Interviewer: The target is hydrogenase transcriptional regulatory protein hupR1 from Gimesia chilikensis: MNWLILLVDDDPLILKSIRGALRPLEQTGTQIWSCHSAKEAIQILEESPIDLIISDENMGEMKGTELLSWVSGHSPETRRIILTGDHSLSPLIDSHSPAGVDAYLTKPFKNQDVLSIVVWLMTN

The starting minibinder is: MSAKEYLEEAFQRLIEKGAKRKQLAKTIRKTTREFYKAGLITKEEKEEILRVMLEKHDEYARAQ

Backbone model:
């Protein structure tokens, strides 16, 4: 099966770093798309089935949690991760404080942690 | 599905797309090493995936 993952962050260095962590998945046929705003992400999701979205928490115009709440209503099968600098949040896989978020990734992140969480969510 | 099952399905698709044996082995070693480092597969699974998928490649190539 070939996954389609959407990365949403207005910082191109973060987008590059996450894509690098997920390179083992690209080697197995996963496609990784990126965009720079919640508005752009919504346009993409209206046109294409996305298997996983990873969104920055703070994107200026709209919070990542607000975007992912919209995603949960529009495409409930799309897995949803928030990228955050708040280390008080643990990466909870079985329970979530805000509706529509499946996991958190804390910055700075390690490649193996990104890969582990993504593969676990997509296979479970 | 398990991470091992995901990898085997993905590598099977590469075989069916005509991946060459040497390049397939290189891809499998690199990918399974990263999955192992991430705790997604065991060392035994890493070794088994390589062996099994090269056997499947050789079987597929003979049938062509």
């Amino acid at each position: 099966m070939n996954w389609l993952i959407l990365l949403v962050d207005d910082d191109p260095l973060i987008l590059k770093s996450i894509r690098g962590a997920l390179r083992p998945l690209e080697q197995t046929g996963t496609q990784i798309w990126s965009c720079h705003s919640a508005k752009e992400a919504i346009q993409i999701l209206e046109e294409s089935p996305i298997d996983l979205i990873i969104s920055d928490e703070n994107m200026g115009e709209m919070k990542g949690t607000e975007l992912l709440s919209w995603v949960s209503g529009h495409s409930p099968e799309t897995r949803r991760i928030i990228l955050t600098g708040d280390h008080s949040l643990s990466p909870l896989i079985d329970s979530h404080s805000p509706a529509g978020v499946d996991a958190y990734l804390t910055k700075p992140f390690k490649n193996q942690d990104v890969l582990s969480i993504v593969v676990w969510l997509m296979t479970n | 599905m398990s991470a091992k099952e995901y990898l085997e399905e993905a590598f099977q698709r590469l075989i069916e797309k005509g991946a060459k044996r040497k390049q397939l082995a290189k891809t499998i070693r690199k990918t399974t090493r990263e999955f192992y480092k991430a705790g997604l597969i065991t060392k035994e699974e890493k070794e088994e995936i390589l062996r099994v998928m090269l056997e499947k490649h050789d079987e597929y190539a003979r049938a062509q």

Designer: All structures and binding outcomes here are computed, not measured.

Interviewer: The first step changes binder L to Q at position 14 and K to E at position 30. Both old residues graze target Q27. What outcome would you anticipate?

Designer: A predicted improvement, so this becomes the incumbent, the design further mutations build on. Binder Q14 hydrogen-bonds to the backbone of target Q27, and binder E30 also bonds to that residue. Either mutation could supply the gain.

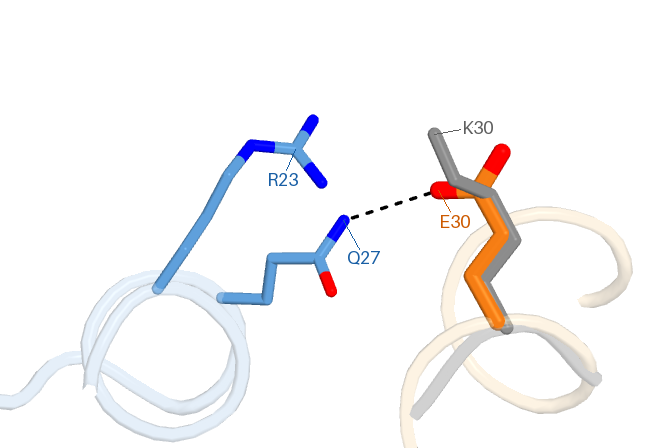
K to E at position 30, with the old side chain gray, the new one orange, and target R23 and Q27 blue. The close-ups each come from a single predicted structure, whose polar contacts are dashed; the text goes by what most predictions agree on, which may be fewer bonds.

Interviewer: Binder L7 brushes target T28. Is predicted binding lower or higher after L to S at position 7?

Designer: Much lower, with no reliable placement on the target. That faint contact explains little; leucine may instead support the binder's own fold.

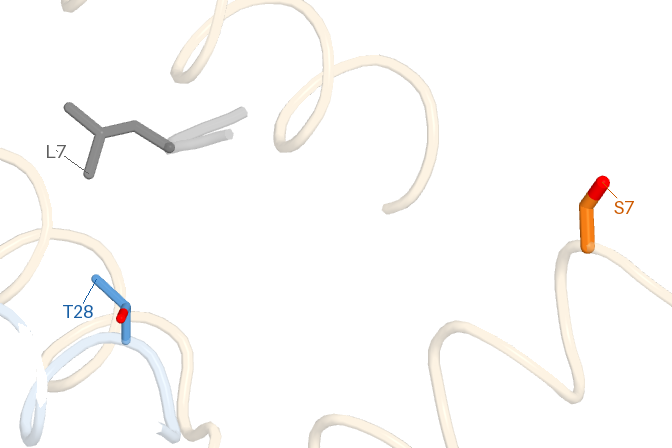
L to S at position 7, overlaid on the earlier pose beside target T28.

Interviewer: Binder loop residue L40 rests against target L115, S116 and V119. Does L to H at position 40 hurt?

Designer: Yes, predicted binding falls sharply, and no convincing complex forms. Polar histidine probably suits this largely hydrophobic patch poorly.

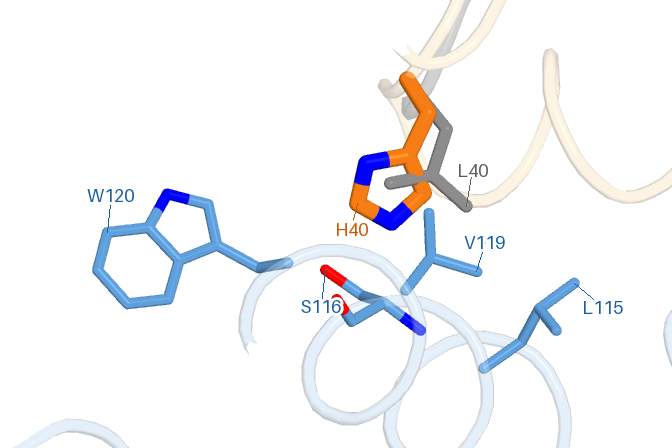
L to H at position 40, with target L115, S116, V119 and W120.

Interviewer: Is binding gained or reduced with E to M at position 34 and L to R at position 40? The glutamate lies against target P24, the leucine on that same patch.

Designer: Greatly reduced in the prediction, with no dependable pose. Losing leucine again looks costly, though the methionine may contribute.

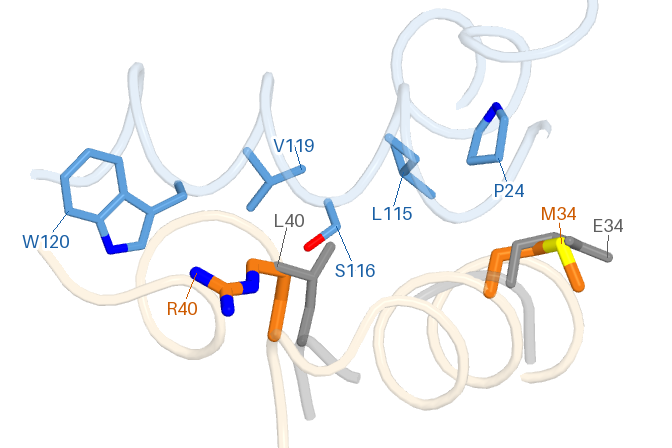
L to R at position 40 and E to M at position 34, with target P24, L115, S116 and V119.

Interviewer: Take K to T at position 20, a loop site without steady target contact, and E to K at position 30, which bonds to target Q27. Is this predicted to be the better binder?

Designer: No, worse. The restored lysine touches target Q27 without a hydrogen bond. That suggests the glutamate's bond matters, but the loop mutation clouds the comparison.

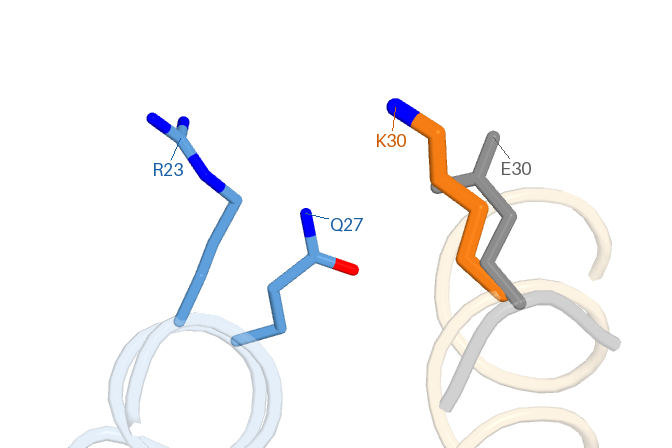
E to K at position 30, beside target R23 and Q27.

Interviewer: Binder M1 lies against target T123, with a hydrogen bond between their backbones, while binder K37 skims target Q112. What do you expect from M to E at position 1 and K to Y at position 37?

Designer: A predicted decline. The glutamate only grazes target M1 and T123, and the tyrosine stays marginal. Binder A38 gains a backbone hydrogen bond to target S116, but binder T31 leaves target P24. A loosened N-terminus may be the cost.

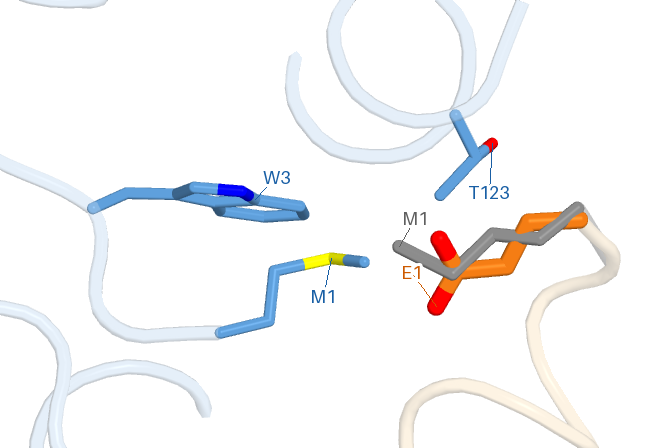
M to E at position 1, with target M1, W3 and T123.

Interviewer: In the second helix, binder T31 meets target P24 and bonds to Q27; binder A38 nestles against target Q112, L115 and S116. Is binding lower or higher after T to Q at position 31 and A to T at position 38?

Designer: Far lower, as modelled, with no trustworthy pose. Both side chains grow, so either might crowd the interface.

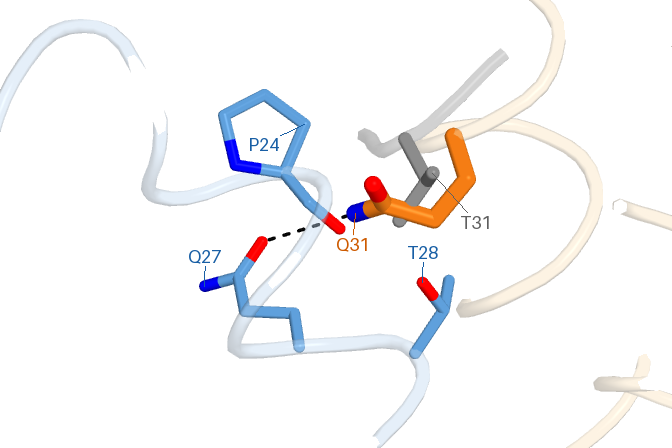
T to Q at position 31, with target P24, Q27 and T28.

Interviewer: Do E to L at position 34 and K to R at position 37 hurt? The old residues touch target P24 and, faintly, Q112, respectively.

Designer: Yes, predicted binding suffers badly. The new residues keep those same contacts, which leaves the drop unexplained.

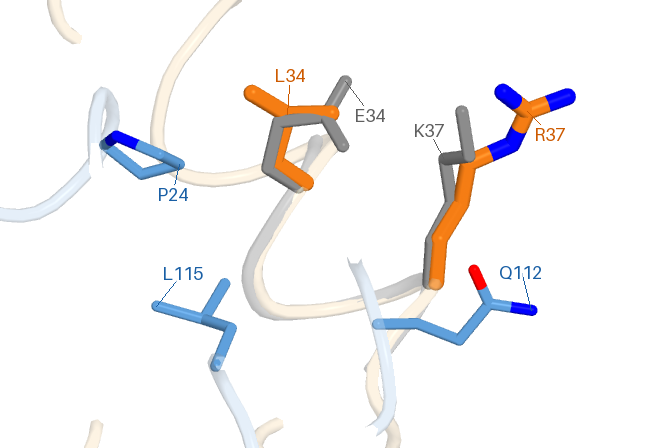
E to L at position 34 and K to R at position 37, with target P24, Q112 and L115.

Interviewer: In the first helix, binder A3 grazes target V119. Binder Y6 covers target W3, L25 and T28 and hydrogen-bonds to T28 and T30. Is binding gained or reduced with A to I at position 3 and Y to M at position 6?

Designer: Neither; it is predicted comparable, so the incumbent stays. The isoleucine settles on target V119, the methionine on target M1 and T123, and binder L7 and F35 reach target M1. However, binder M1 releases target T123, and binder E30 loses its bond. Gains and losses seem to cancel.

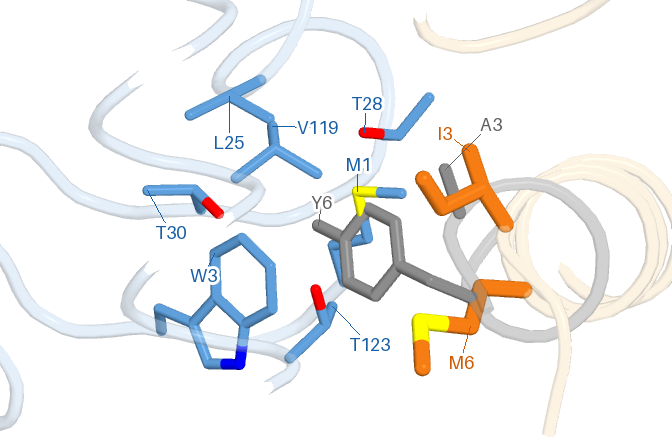
Y to M at position 6 and A to I at position 3, with target M1, W3, L25, T28, V119 and T123.

Interviewer: Is E to K at position 34, where glutamate leans on target P24, predicted to give a better binder?

Designer: No, a worse one, although lysine keeps the contact. Every variant replacing this glutamate fares worse, so its negative charge may help.

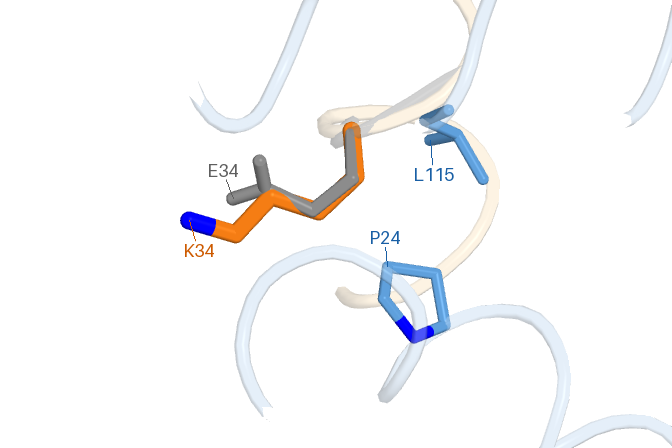
E to K at position 34, with target P24 and L115.

Interviewer: Binder E9 brushes target M1, and binder A10 sits on target T28. What would you anticipate from E to Q at position 9 and A to S at position 10?

Designer: A decline in predicted binding. The contacts persist and offer no explanation, though serine generally favors helices less than alanine.

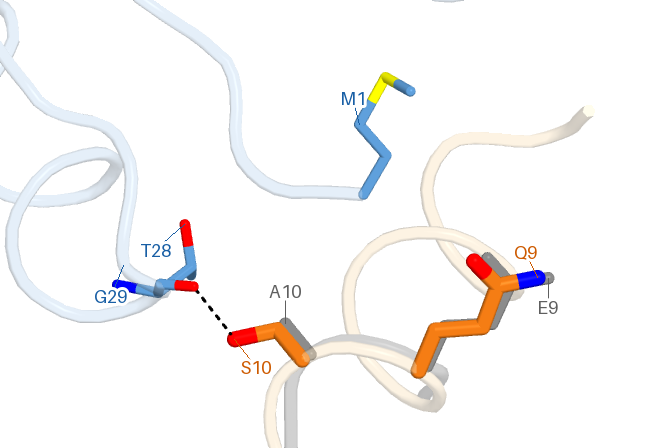
A to S at position 10 and E to Q at position 9, with target M1, T28 and G29.

Interviewer: Is binding lower or higher after T to V at position 31, where threonine touches target P24 and bonds to Q27?

Designer: Higher by prediction, making this the new incumbent. Valine fits against target P24, Q27 and T28, and binder F11 now reaches target T28, though binder Y6 loses its bond to target T30. Swapping hydroxyl for methyl preserves the shape, and better packing apparently outweighs the lost bonds.

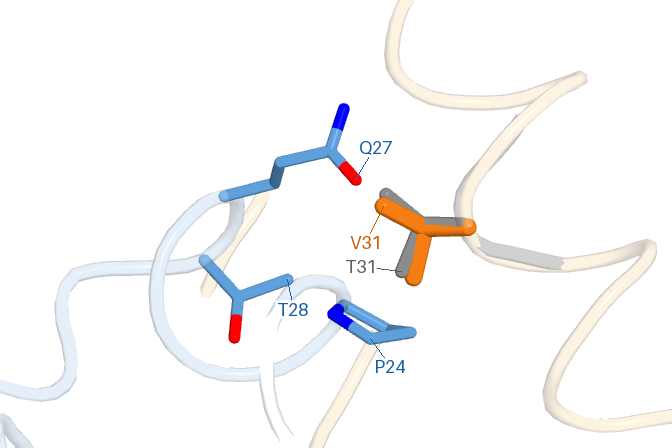
T to V at position 31, with target P24, Q27 and T28.

Interviewer: Binder R13 lies along target M1 and bonds to its backbone; binder F35 spans target P24, L25, L115 and V119. Do R to Y at position 13 and F to I at position 35 hurt?

Designer: Yes, severely, in the prediction. The tyrosine makes no steady contact, and the isoleucine scarcely reaches target L115 and V119. Binder Y6 and L40 lose packing against target T28 and L115, respectively. Isoleucine may underfill the ring's space, but neither mutation is isolated.

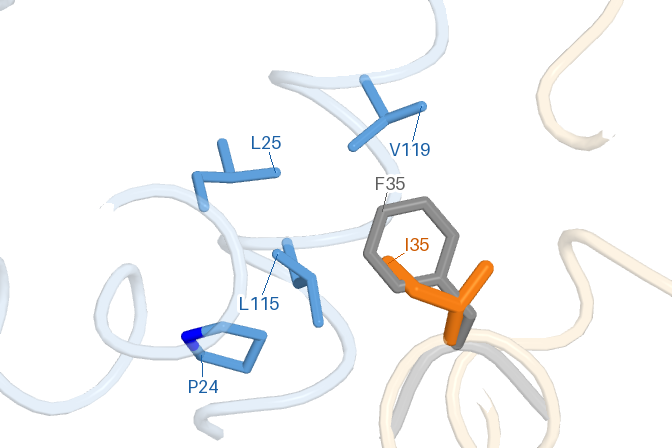
F to I at position 35, with target P24, L25, L115 and V119.

Interviewer: Binder Q14 bonds to the backbone of target Q27, and binder V31 contacts target P24, Q27 and T28. Is binding gained or reduced with Q to L at position 14 and V to I at position 31?

Designer: Neither; predicted binding is about level, and the incumbent stands. Yet the pose changes: leucine meets target S116 and W120, and isoleucine meets target M1, W3, V119 and T123. This says little about their fit at the original sites.

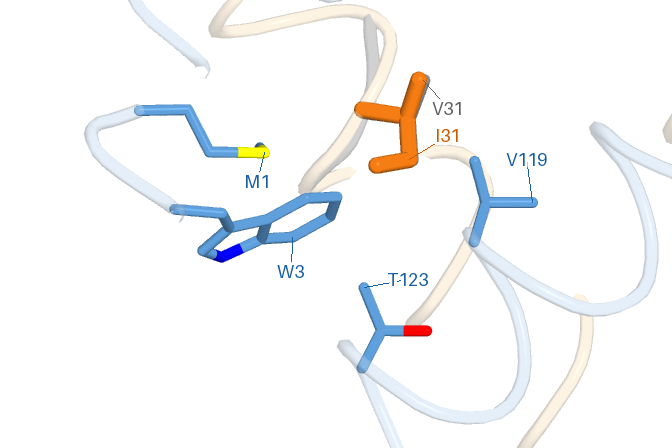
V to I at position 31, with the old binder overlaid on the new pose beside target M1, W3, V119 and T123.

Interviewer: Is Q to V at position 14, replacing that backbone partner of target Q27, predicted to bind better?

Designer: No, far worse, with no credible pose. Leucine is tolerated here without the bond, so valine's branching near the backbone may disturb the helix.

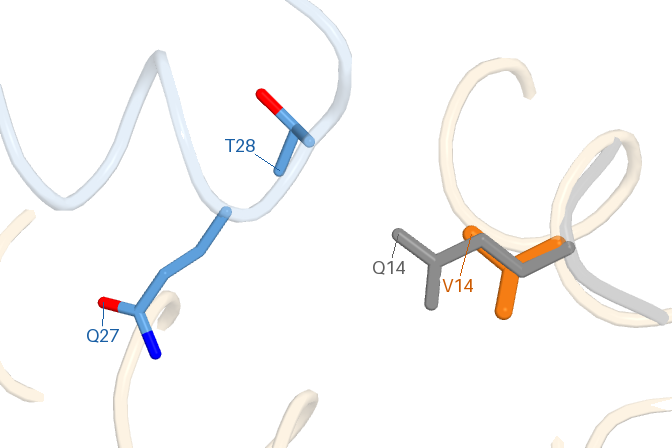
Q to V at position 14, overlaid on the earlier pose beside target Q27 and T28.

Interviewer: What do you expect from R to N at position 13, where arginine holds target M1?

Designer: Essentially no predicted change, so arginine stays. Asparagine only brushes target M1, implying that the grip is dispensable. That points toward losing binder F35 as the earlier problem, without clearing tyrosine at position 13.

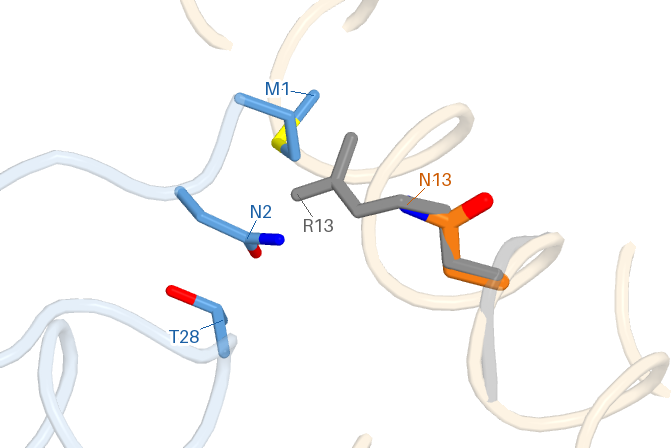
R to N at position 13, with target M1, N2 and T28.

Interviewer: Which design is best overall?

Designer: The one carrying Q14, E30 and V31, predicted to bind far better than the start: MSAKEYLEEAFQRQIEKGAKRKQLAKTIREVTREFYKAGLITKEEKEEILRVMLEKHDEYARAQ

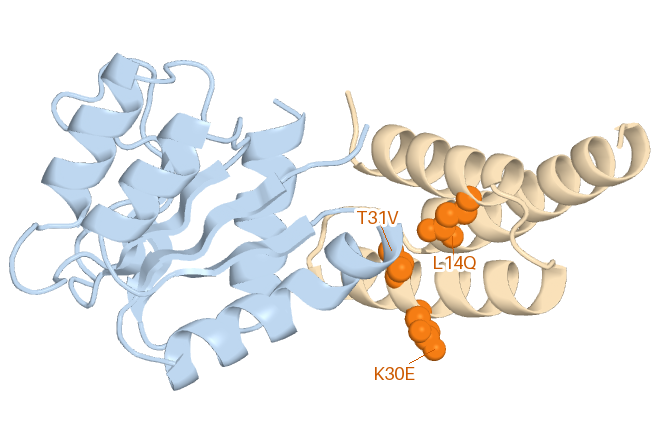
The final complex, with the target pale blue, the binder pale orange, and side chains changed from the start as orange spheres.

Interviewer: What does this target want from a binder?

Designer: The predictions favor hydrophobic cover for target P24, L25, L115 and V119, supplied by the binder's aromatic F35, aliphatic L40, small A38 and compact V31. Around target Q27, they favor hydrogen-bonding partners such as binder Q14 and E30. Binder M1 and Y6 extend the interface, though that end tolerates some repacking.

They also favor keeping binder L7 and acidic E34. They argue against polar or charged residues at position 40, valine at 14 and, less certainly, a smaller side chain at 35 or a bulkier one at 38.